The target is the divalent-cation tolerance protein CutA from Enterobacterales.

Target sequence: MTATQAVVVLCTAPDEASAQELAAFVLGEKLAACATLIPGATSLYYWEGKLEQEYEVQMILKTDTPHLDALMATLKQHHPYKTPEILALPVAHGDSEYLSWLYASLR

Starting minibinder sequence: SRERLLKEIRRLEKAITRAYESIGRQRQTIAATGDPEKIEFYSEFIERTQANIVELKAELAEVEAALQ

This is the structural model for those sequences.
Amino acid sequence: MTATQAVVVLCTAPDEASAQELAAFVLGEKLAACATLIPGATSLYYWEGKLEQEYEVQMILKTDTPHLDALMATLKQHHPYKTPEILALPVAHGDSEYLSWLYASLR
Amino acid sequence: SRERLLKEIRRLEKAITRAYESIGRQRQTIAATGDPEKIEFYSEFIERTQANIVELKAELAEVEAALQ
Repeated sequence: MTATQAVVVLCTAPDEASAQELAAFVLGEKLAACATLIPGATSLYYWEGKLEQEYEVQMILKTDTPHLDALMATLKQHHPYKTPEILALPVAHGDSEYLSWLYASLR
Repeated sequence: SRERLLKEIRRLEKAITRAYESIGRQRQTIAATGDPEKIEFYSEFIERTQANIVELKAELAEVEAALQ
């Protein structure tokens, strides 16, 4: 199975303003073609033996392999968390017309 | 409960503070560029952040009233 050059990046932010600022930086620098912001996420996890709950905004960013490192670095640099969730998922397949738009948006 | 409402107030206050700080940084970005397209782009995000602050302040007022 041959992956595309497209990459989906998952990143969470503590509030809508933080998510919007992160999106503004990465879209304005053409490091991502698209940023989808989903408010109303509840993040549950164990920390030091206790179940923690945080309200967050889920960000879904689309970019390509050549811009991935710069995108992740920019997200980390501007993120209000010291160790933010930033995960890159390669896109195995995608609609050819959508992928063409994505690559063109990053030029 | 009272404890849950106080936690919510603290969360909303932090979100409002971050939103104001974000506007400040975005204004600095606008001031650093001469590109009208970037100025318009970042100005639109500032407007959205200002609207979000109005919503956050309304929500904060509701939670504060619930403590009364």

All structures and changes in binding described here are computational predictions, not experimental observations.

The first trial makes the substitution Arg48Ser in the binder's second helix, and predicted affinity holds steady. The arginine only grazes the target's Gln20, whereas the serine forms a hydrogen bond to it. A bond between polar groups that could otherwise bond to water may bring little net gain. The starting design remains the reference, the best design so far, against which each trial is judged.

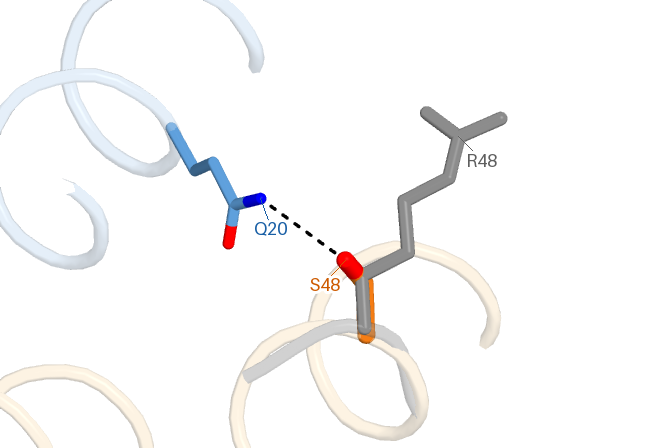
Arg48Ser beside the target's Gln20, with the old side chain in gray, the new one in orange and the target in blue. Throughout, dashed lines are the polar contacts of just the one model drawn; a bond that most other predictions lack is treated as absent in the text.

With Ser22His, in the binder's first helix, predicted affinity falls sharply. The serine hydrogen-bonds to the target's Glu21, while the histidine variant cannot be placed reliably on the target, so its contacts are unknown. The ring may be too bulky for the space the serine occupies.

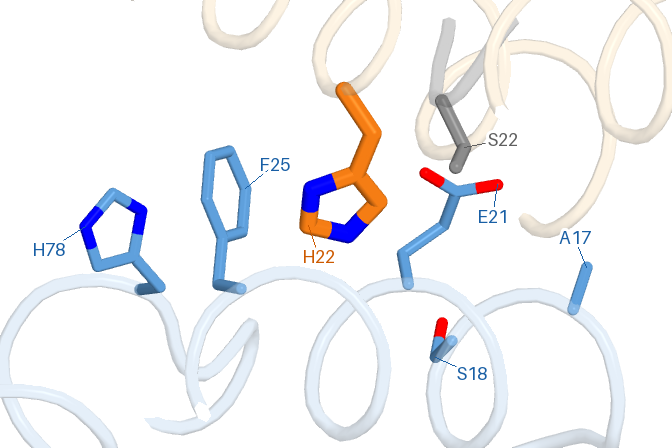
Ser22His among the target's Ala17, Ser18, Glu21, Phe25 and His78.

Gln26Asn, a turn farther along the same helix, lowers predicted affinity. The glutamine makes only glancing contact with the target's Glu21, and the variant has no dependable binding arrangement. Asparagine keeps the amide on a shorter side chain, but so faint an original contact does not readily explain the loss.

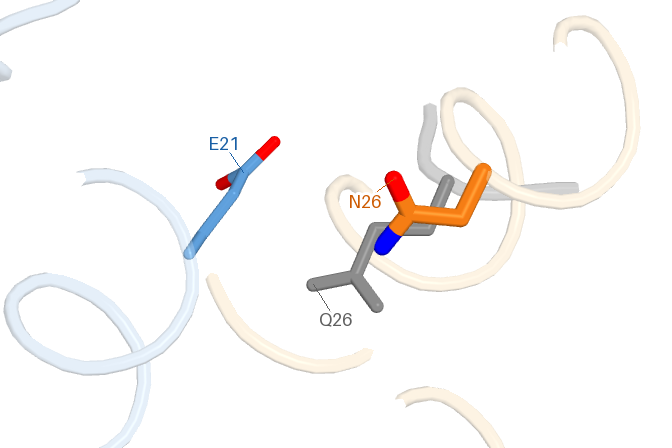
Gln26Asn next to the target's Glu21.

Ser22Lys brings a steep fall in predicted affinity. In principle, lysine could replace the serine's hydrogen bond to the target's Glu21 with a salt bridge, yet no convincing complex emerges. Taken with the histidine result, this suggests that size matters more here than complementary charge.

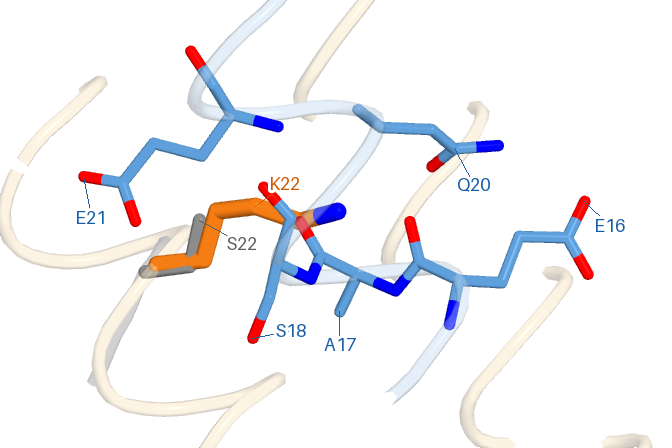
Ser22Lys, overlaid on the earlier design's pose, with the target's Glu16, Ala17, Ser18, Gln20 and Glu21.

The next trial pairs Ala15Arg with Arg18Val in the first helix, and predicted affinity falls far below the reference. Before the change, the binder's Ala15 rests against the target's Asp15, while its Arg18 forms a salt bridge to that aspartate and lies against the target's Pro14. The variant's position on the target is uncertain. An arginine one turn away apparently cannot stand in for the original, though either substitution could be responsible.

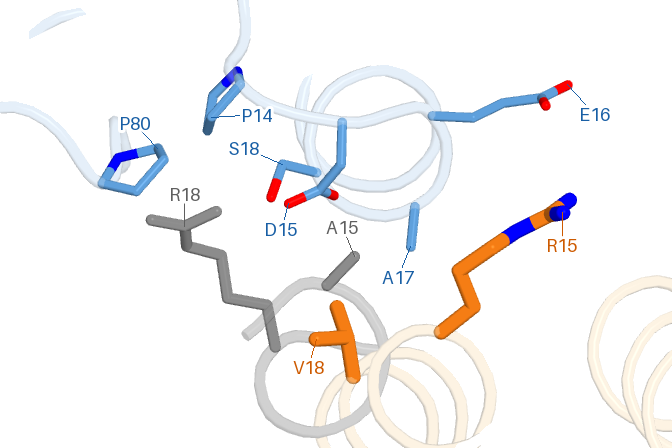
Ala15Arg and Arg18Val with the target's Pro14 through Ser18 and Pro80.

Tyr42Phe and Phe45Val, together in the second helix, leave predicted affinity about the same. The ring at binder position 42 meets the target's Ala24 with or without its hydroxyl. Valine only skims the target's Gln20 and Ala24, where phenylalanine sits snugly, and the binder's Phe41 loses contact with the target's Gly28. A large ring at position 45 thus seems dispensable, but the reference is unchanged.

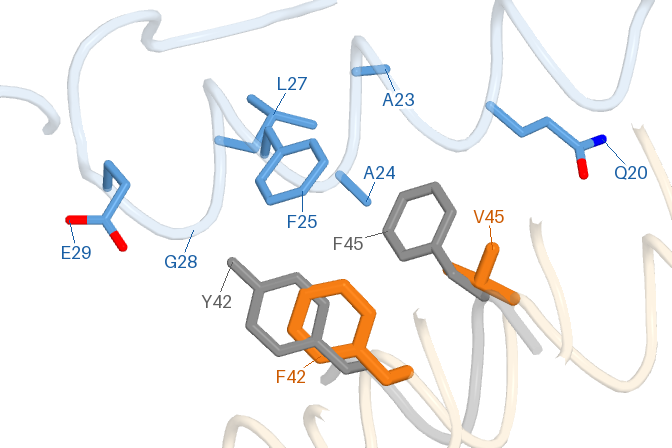
Tyr42Phe and Phe45Val facing target residues including Gln20, Ala24, Phe25 and Gly28.

Predicted affinity falls when Arg11Met and Arg18Lys are combined in the first helix. In the reference, the binder's Arg11 leans on the target's Tyr55, and its Arg18 engages the target's Pro14 and Asp15. The variant yields no trustworthy contacts. Lysine keeps the charge but lacks arginine's flat, branched end, which may matter, although the methionine's share cannot be separated.

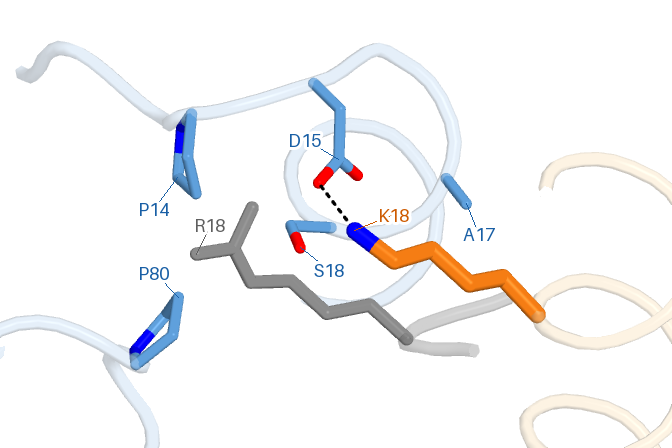
Arg18Lys near the target's Pro14, Asp15, Ala17, Ser18 and Pro80.

Lys38Gln, near the start of the second helix, makes no appreciable difference to predicted affinity. The lysine brushes the target's Gly28 and Glu29, and the glutamine brushes only Gly28. With such light contact, the charge probably contributes little in this design.

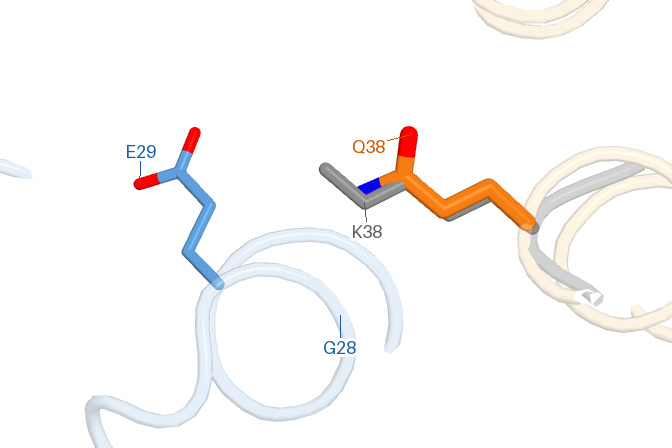
Lys38Gln beside the target's Gly28 and Glu29.

Under Ala15Lys, predicted affinity falls. The alanine's methyl group fits against the target's Asp15, and with lysine the binder no longer settles into a clear position. An acidic neighbor might seem to invite a positive charge, but this spot in the first helix appears better suited to a short side chain.

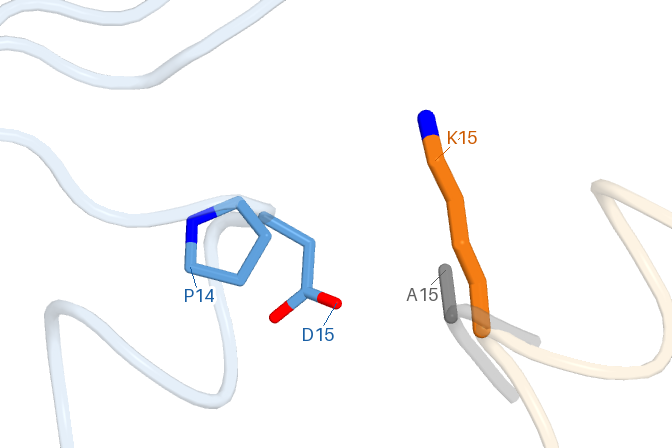
Ala15Lys with the target's Pro14 and Asp15.

Ser22Ala leaves predicted affinity essentially level and is not kept. Alanine gives up the hydrogen bond to the target's Glu21 but nestles against the same residue. Since alanine is tolerated where histidine and lysine are not, small size looks more important than the hydroxyl.

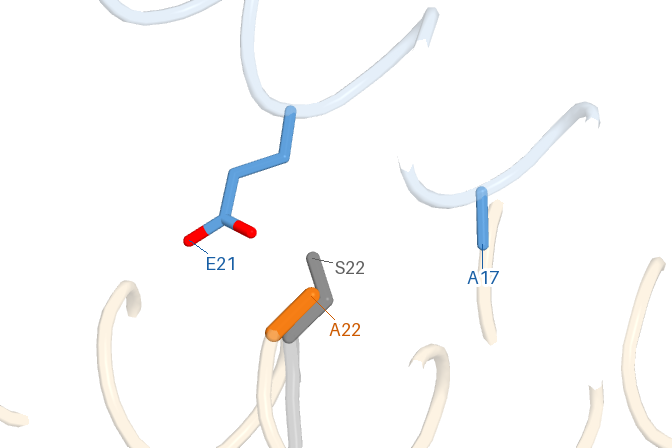
Ser22Ala beside the target's Ala17 and Glu21.

Predicted affinity falls heavily with Arg18Ala. Trimming the side chain to a methyl removes both the charge that pairs with the target's Asp15 and the length that covers its Pro14, and no reliable complex is found. This substitution stands alone, so it points directly to the binder's Arg18 as a likely anchor.

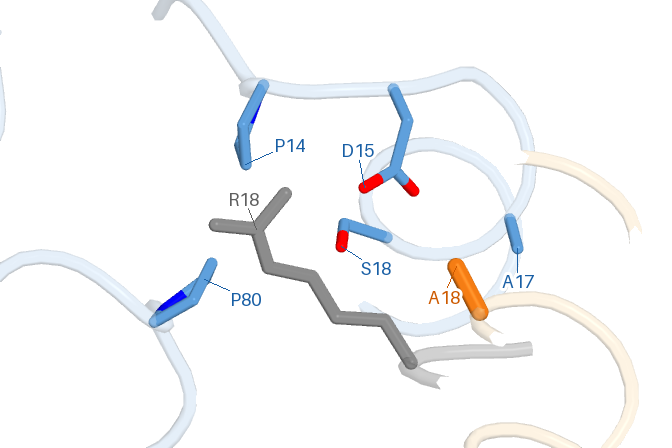
Arg18Ala with the target's Pro14, Asp15, Ala17, Ser18 and Pro80.

With Glu44Tyr, in the second helix, predicted affinity rises sharply. Neither side chain keeps a consistent contact with the target, so direct contacts do not explain the gain. Removing a negative charge may ease the approach to an acidic target surface, or the tyrosine may affect the binder's own structure. This variant becomes the reference.

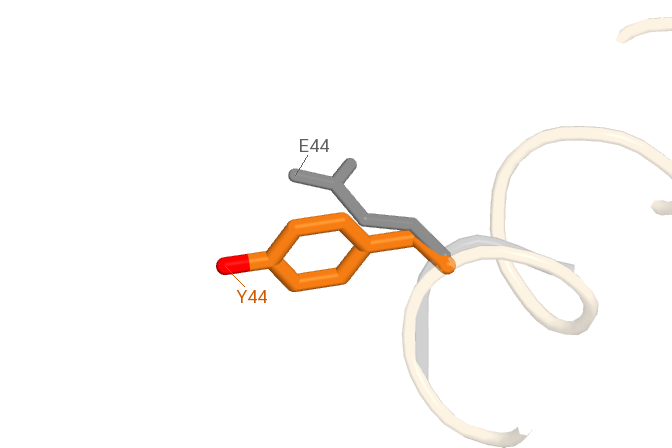
Glu44Tyr, with no target residue near enough to be drawn.

Combining Phe45Val with Arg48Leu lowers predicted affinity. In the new reference, both original side chains press against the target's Gln20. Afterward, valine touches only the target's Ala24, leucine scarcely reaches Gln20, and the binder's Phe41 parts from the target's Leu27. A salt bridge appears between binder Lys38 and target Glu29, as does a hydrogen bond between binder Asn52 and target Gln20, but these apparently fail to offset the looser packing.

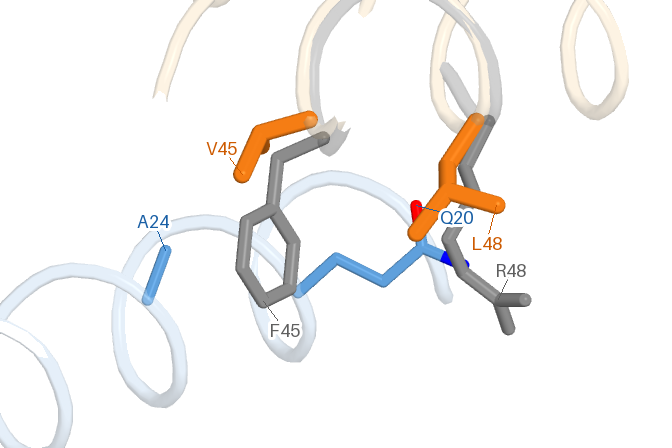
Phe45Val and Arg48Leu opposite the target's Gln20 and Ala24.

Combining Phe41Leu with Phe45Val raises predicted affinity. Leucine retains the target's Ala24 and Leu27 while releasing Gly28, and valine retains the target's Gln20 while releasing Ala24. The binder's Lys38 also gains a salt bridge to the target's Glu29. Smaller hydrophobic side chains may let the second helix seat better against the target's helix, though neither substitution can be credited alone. Both join Glu44Tyr in the reference.

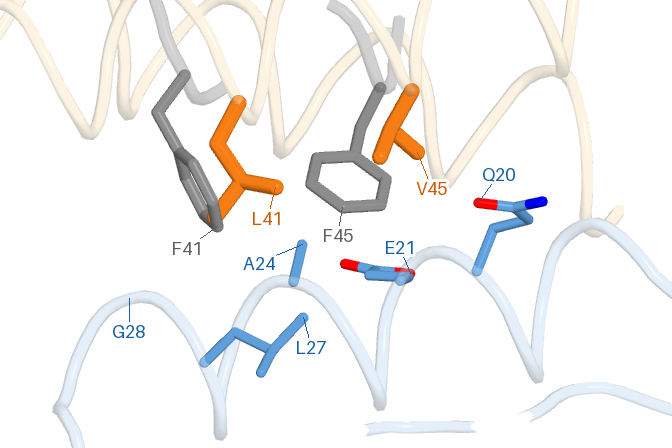
Phe41Leu and Phe45Val along the target's Gln20, Glu21, Ala24, Leu27 and Gly28.

A large fall in predicted affinity follows Ala15Lys with Arg18Lys. The binder's Lys15 loses the alanine's contact with the target's Asp15, and its Lys18 merely grazes that aspartate, without the salt bridge or the contact with target Pro14. Farther away, the binder's Lys7, Arg11 and Arg48 lose their respective interactions with the target's Gln53 backbone, Tyr55 and Glu16, although binder Asn52 gains a hydrogen bond to that glutamate. Positive charge alone seems insufficient around Asp15.

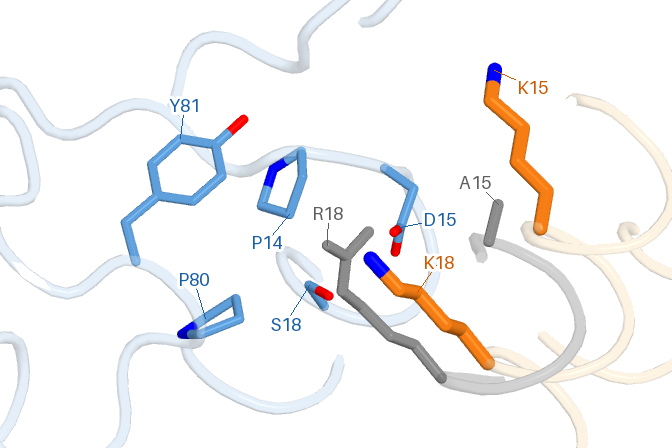
Ala15Lys and Arg18Lys near the target's Pro14, Asp15, Ser18, Pro80 and Tyr81.

Predicted affinity rises with Gln26Leu. In the current reference the glutamine has no lasting target contact, whereas leucine lies against the target's Glu21 and Phe25, and the binder's Ser22 now also fits closely against Glu21. A nonpolar side chain can cover the aromatic ring and the glutamate's carbon stem, which may explain why leucine helps where the polar asparagine hurts. Gln26Leu is carried forward.

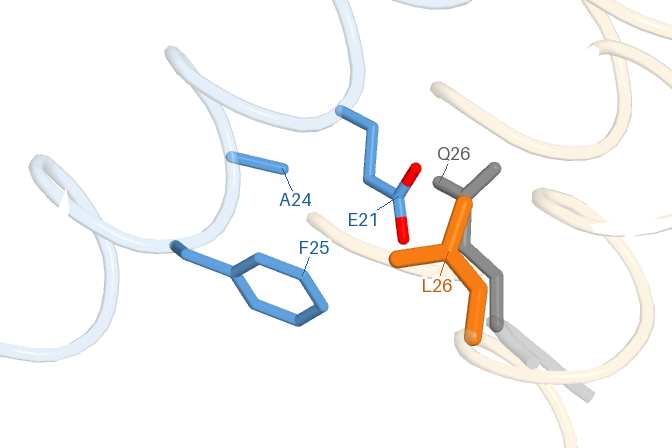
Gln26Leu with the target's Glu21, Ala24 and Phe25.

Thr29Trp, toward the end of the first helix, leaves predicted affinity much as it is. Threonine already touches the target's Phe25, and tryptophan reaches its Glu21 as well, while binder Glu37 gains a salt bridge to target Lys30. In exchange, the binder's Ser22 and Leu26 lose their packing against Glu21, and its Arg18 leaves the target's Pro80. Gains and losses appear to cancel, and the reference keeps threonine.

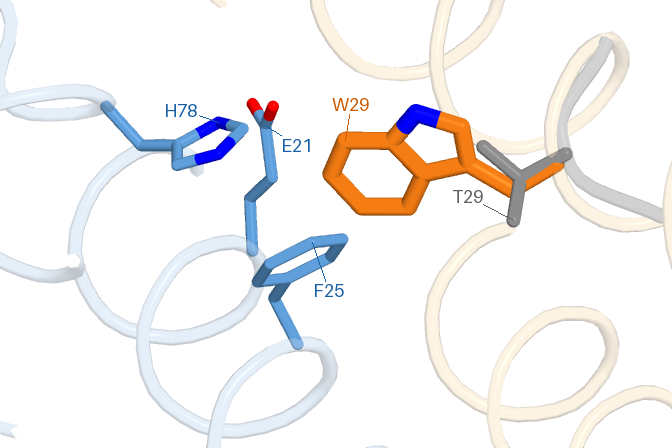
Thr29Trp beside the target's Glu21, Phe25 and His78.

When Ser22Arg is paired with Leu41Phe, predicted affinity falls steeply. In the reference, the serine touches and hydrogen-bonds to the target's Glu21, and the leucine meets the target's Ala24 and Leu27. How the variant would sit is unresolved. Crowding at binder position 22 would fit the histidine and lysine results, but the restored phenylalanine may also contribute.

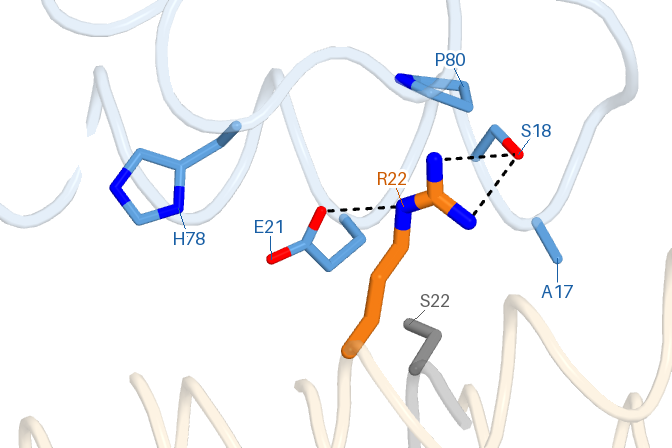
Ser22Arg among the target's Ala17, Ser18, Glu21, His78 and Pro80.

Tyr42Phe with Val45Phe lowers predicted affinity. Binder position 42 keeps its contacts with the target's Ala24 and Phe25, while the ring at position 45 adds the target's Ala23 to the valine's Gln20 and Ala24. Binder Thr49 also gains a hydrogen bond to Gln20. However, the binder's Leu26 loses both Glu21 and Phe25 on the target, suggesting that extra bulk on one helix can cost the other its fit. Neither substitution is kept.

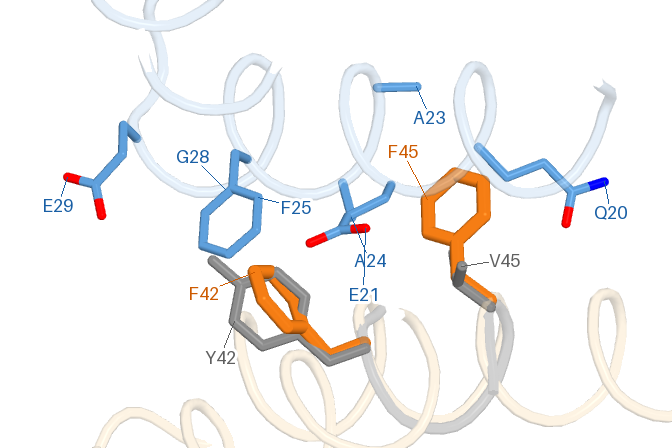
Tyr42Phe and Val45Phe facing target residues including Gln20, Glu21, Ala23, Ala24 and Phe25.

The best design in the series carries Gln26Leu, Phe41Leu, Glu44Tyr and Phe45Val, and its predicted affinity is far above that of the start. Its interface is modelled with confidence.

Final sequence: SRERLLKEIRRLEKAITRAYESIGRLRQTIAATGDPEKIELYSYVIERTQANIVELKAELAEVEAALQ

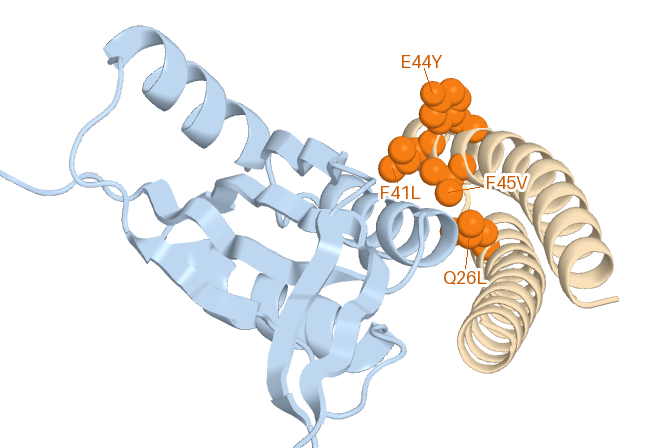
The whole final complex, with the target in pale blue, the binder in pale orange and the side chains that differ from the start as orange spheres.

Against CutA, the predictions favor a binder that combines a closely fitted hydrophobic patch with positive charges around it. On the first helix, they favor arginine at position 18, paired with the target's Asp15 and lying against its Pro14 and Pro80. Small residues belong on either side: alanine at 15, and serine or alanine at 22. Leucine at 26 covers the target's Glu21 and Phe25.

On the second helix, the favored set is Leu41, Tyr42 and Val45, which together cover the target's Gln20, Ala24, Phe25 and Leu27. Tyrosine is strongly preferred to glutamate at binder position 44, for reasons the contacts do not reveal. In the final model, the binder's Arg25, Lys38 and Arg48 form salt bridges to the target's Glu21, Glu29 and Glu16 respectively, and its Lys7 pairs with the target's Glu52 and Glu54, though no trial isolates the worth of these bridges.

The predictions argue against replacing the binder's Arg18, placing long or bulky side chains at 15 or 22 even when their charge complements the target, and shortening position 26 to asparagine. They also give no reason to add bulk simply to make more contacts, since the variants that introduce large rings at 29 or 45 give up packing elsewhere and gain no predicted affinity.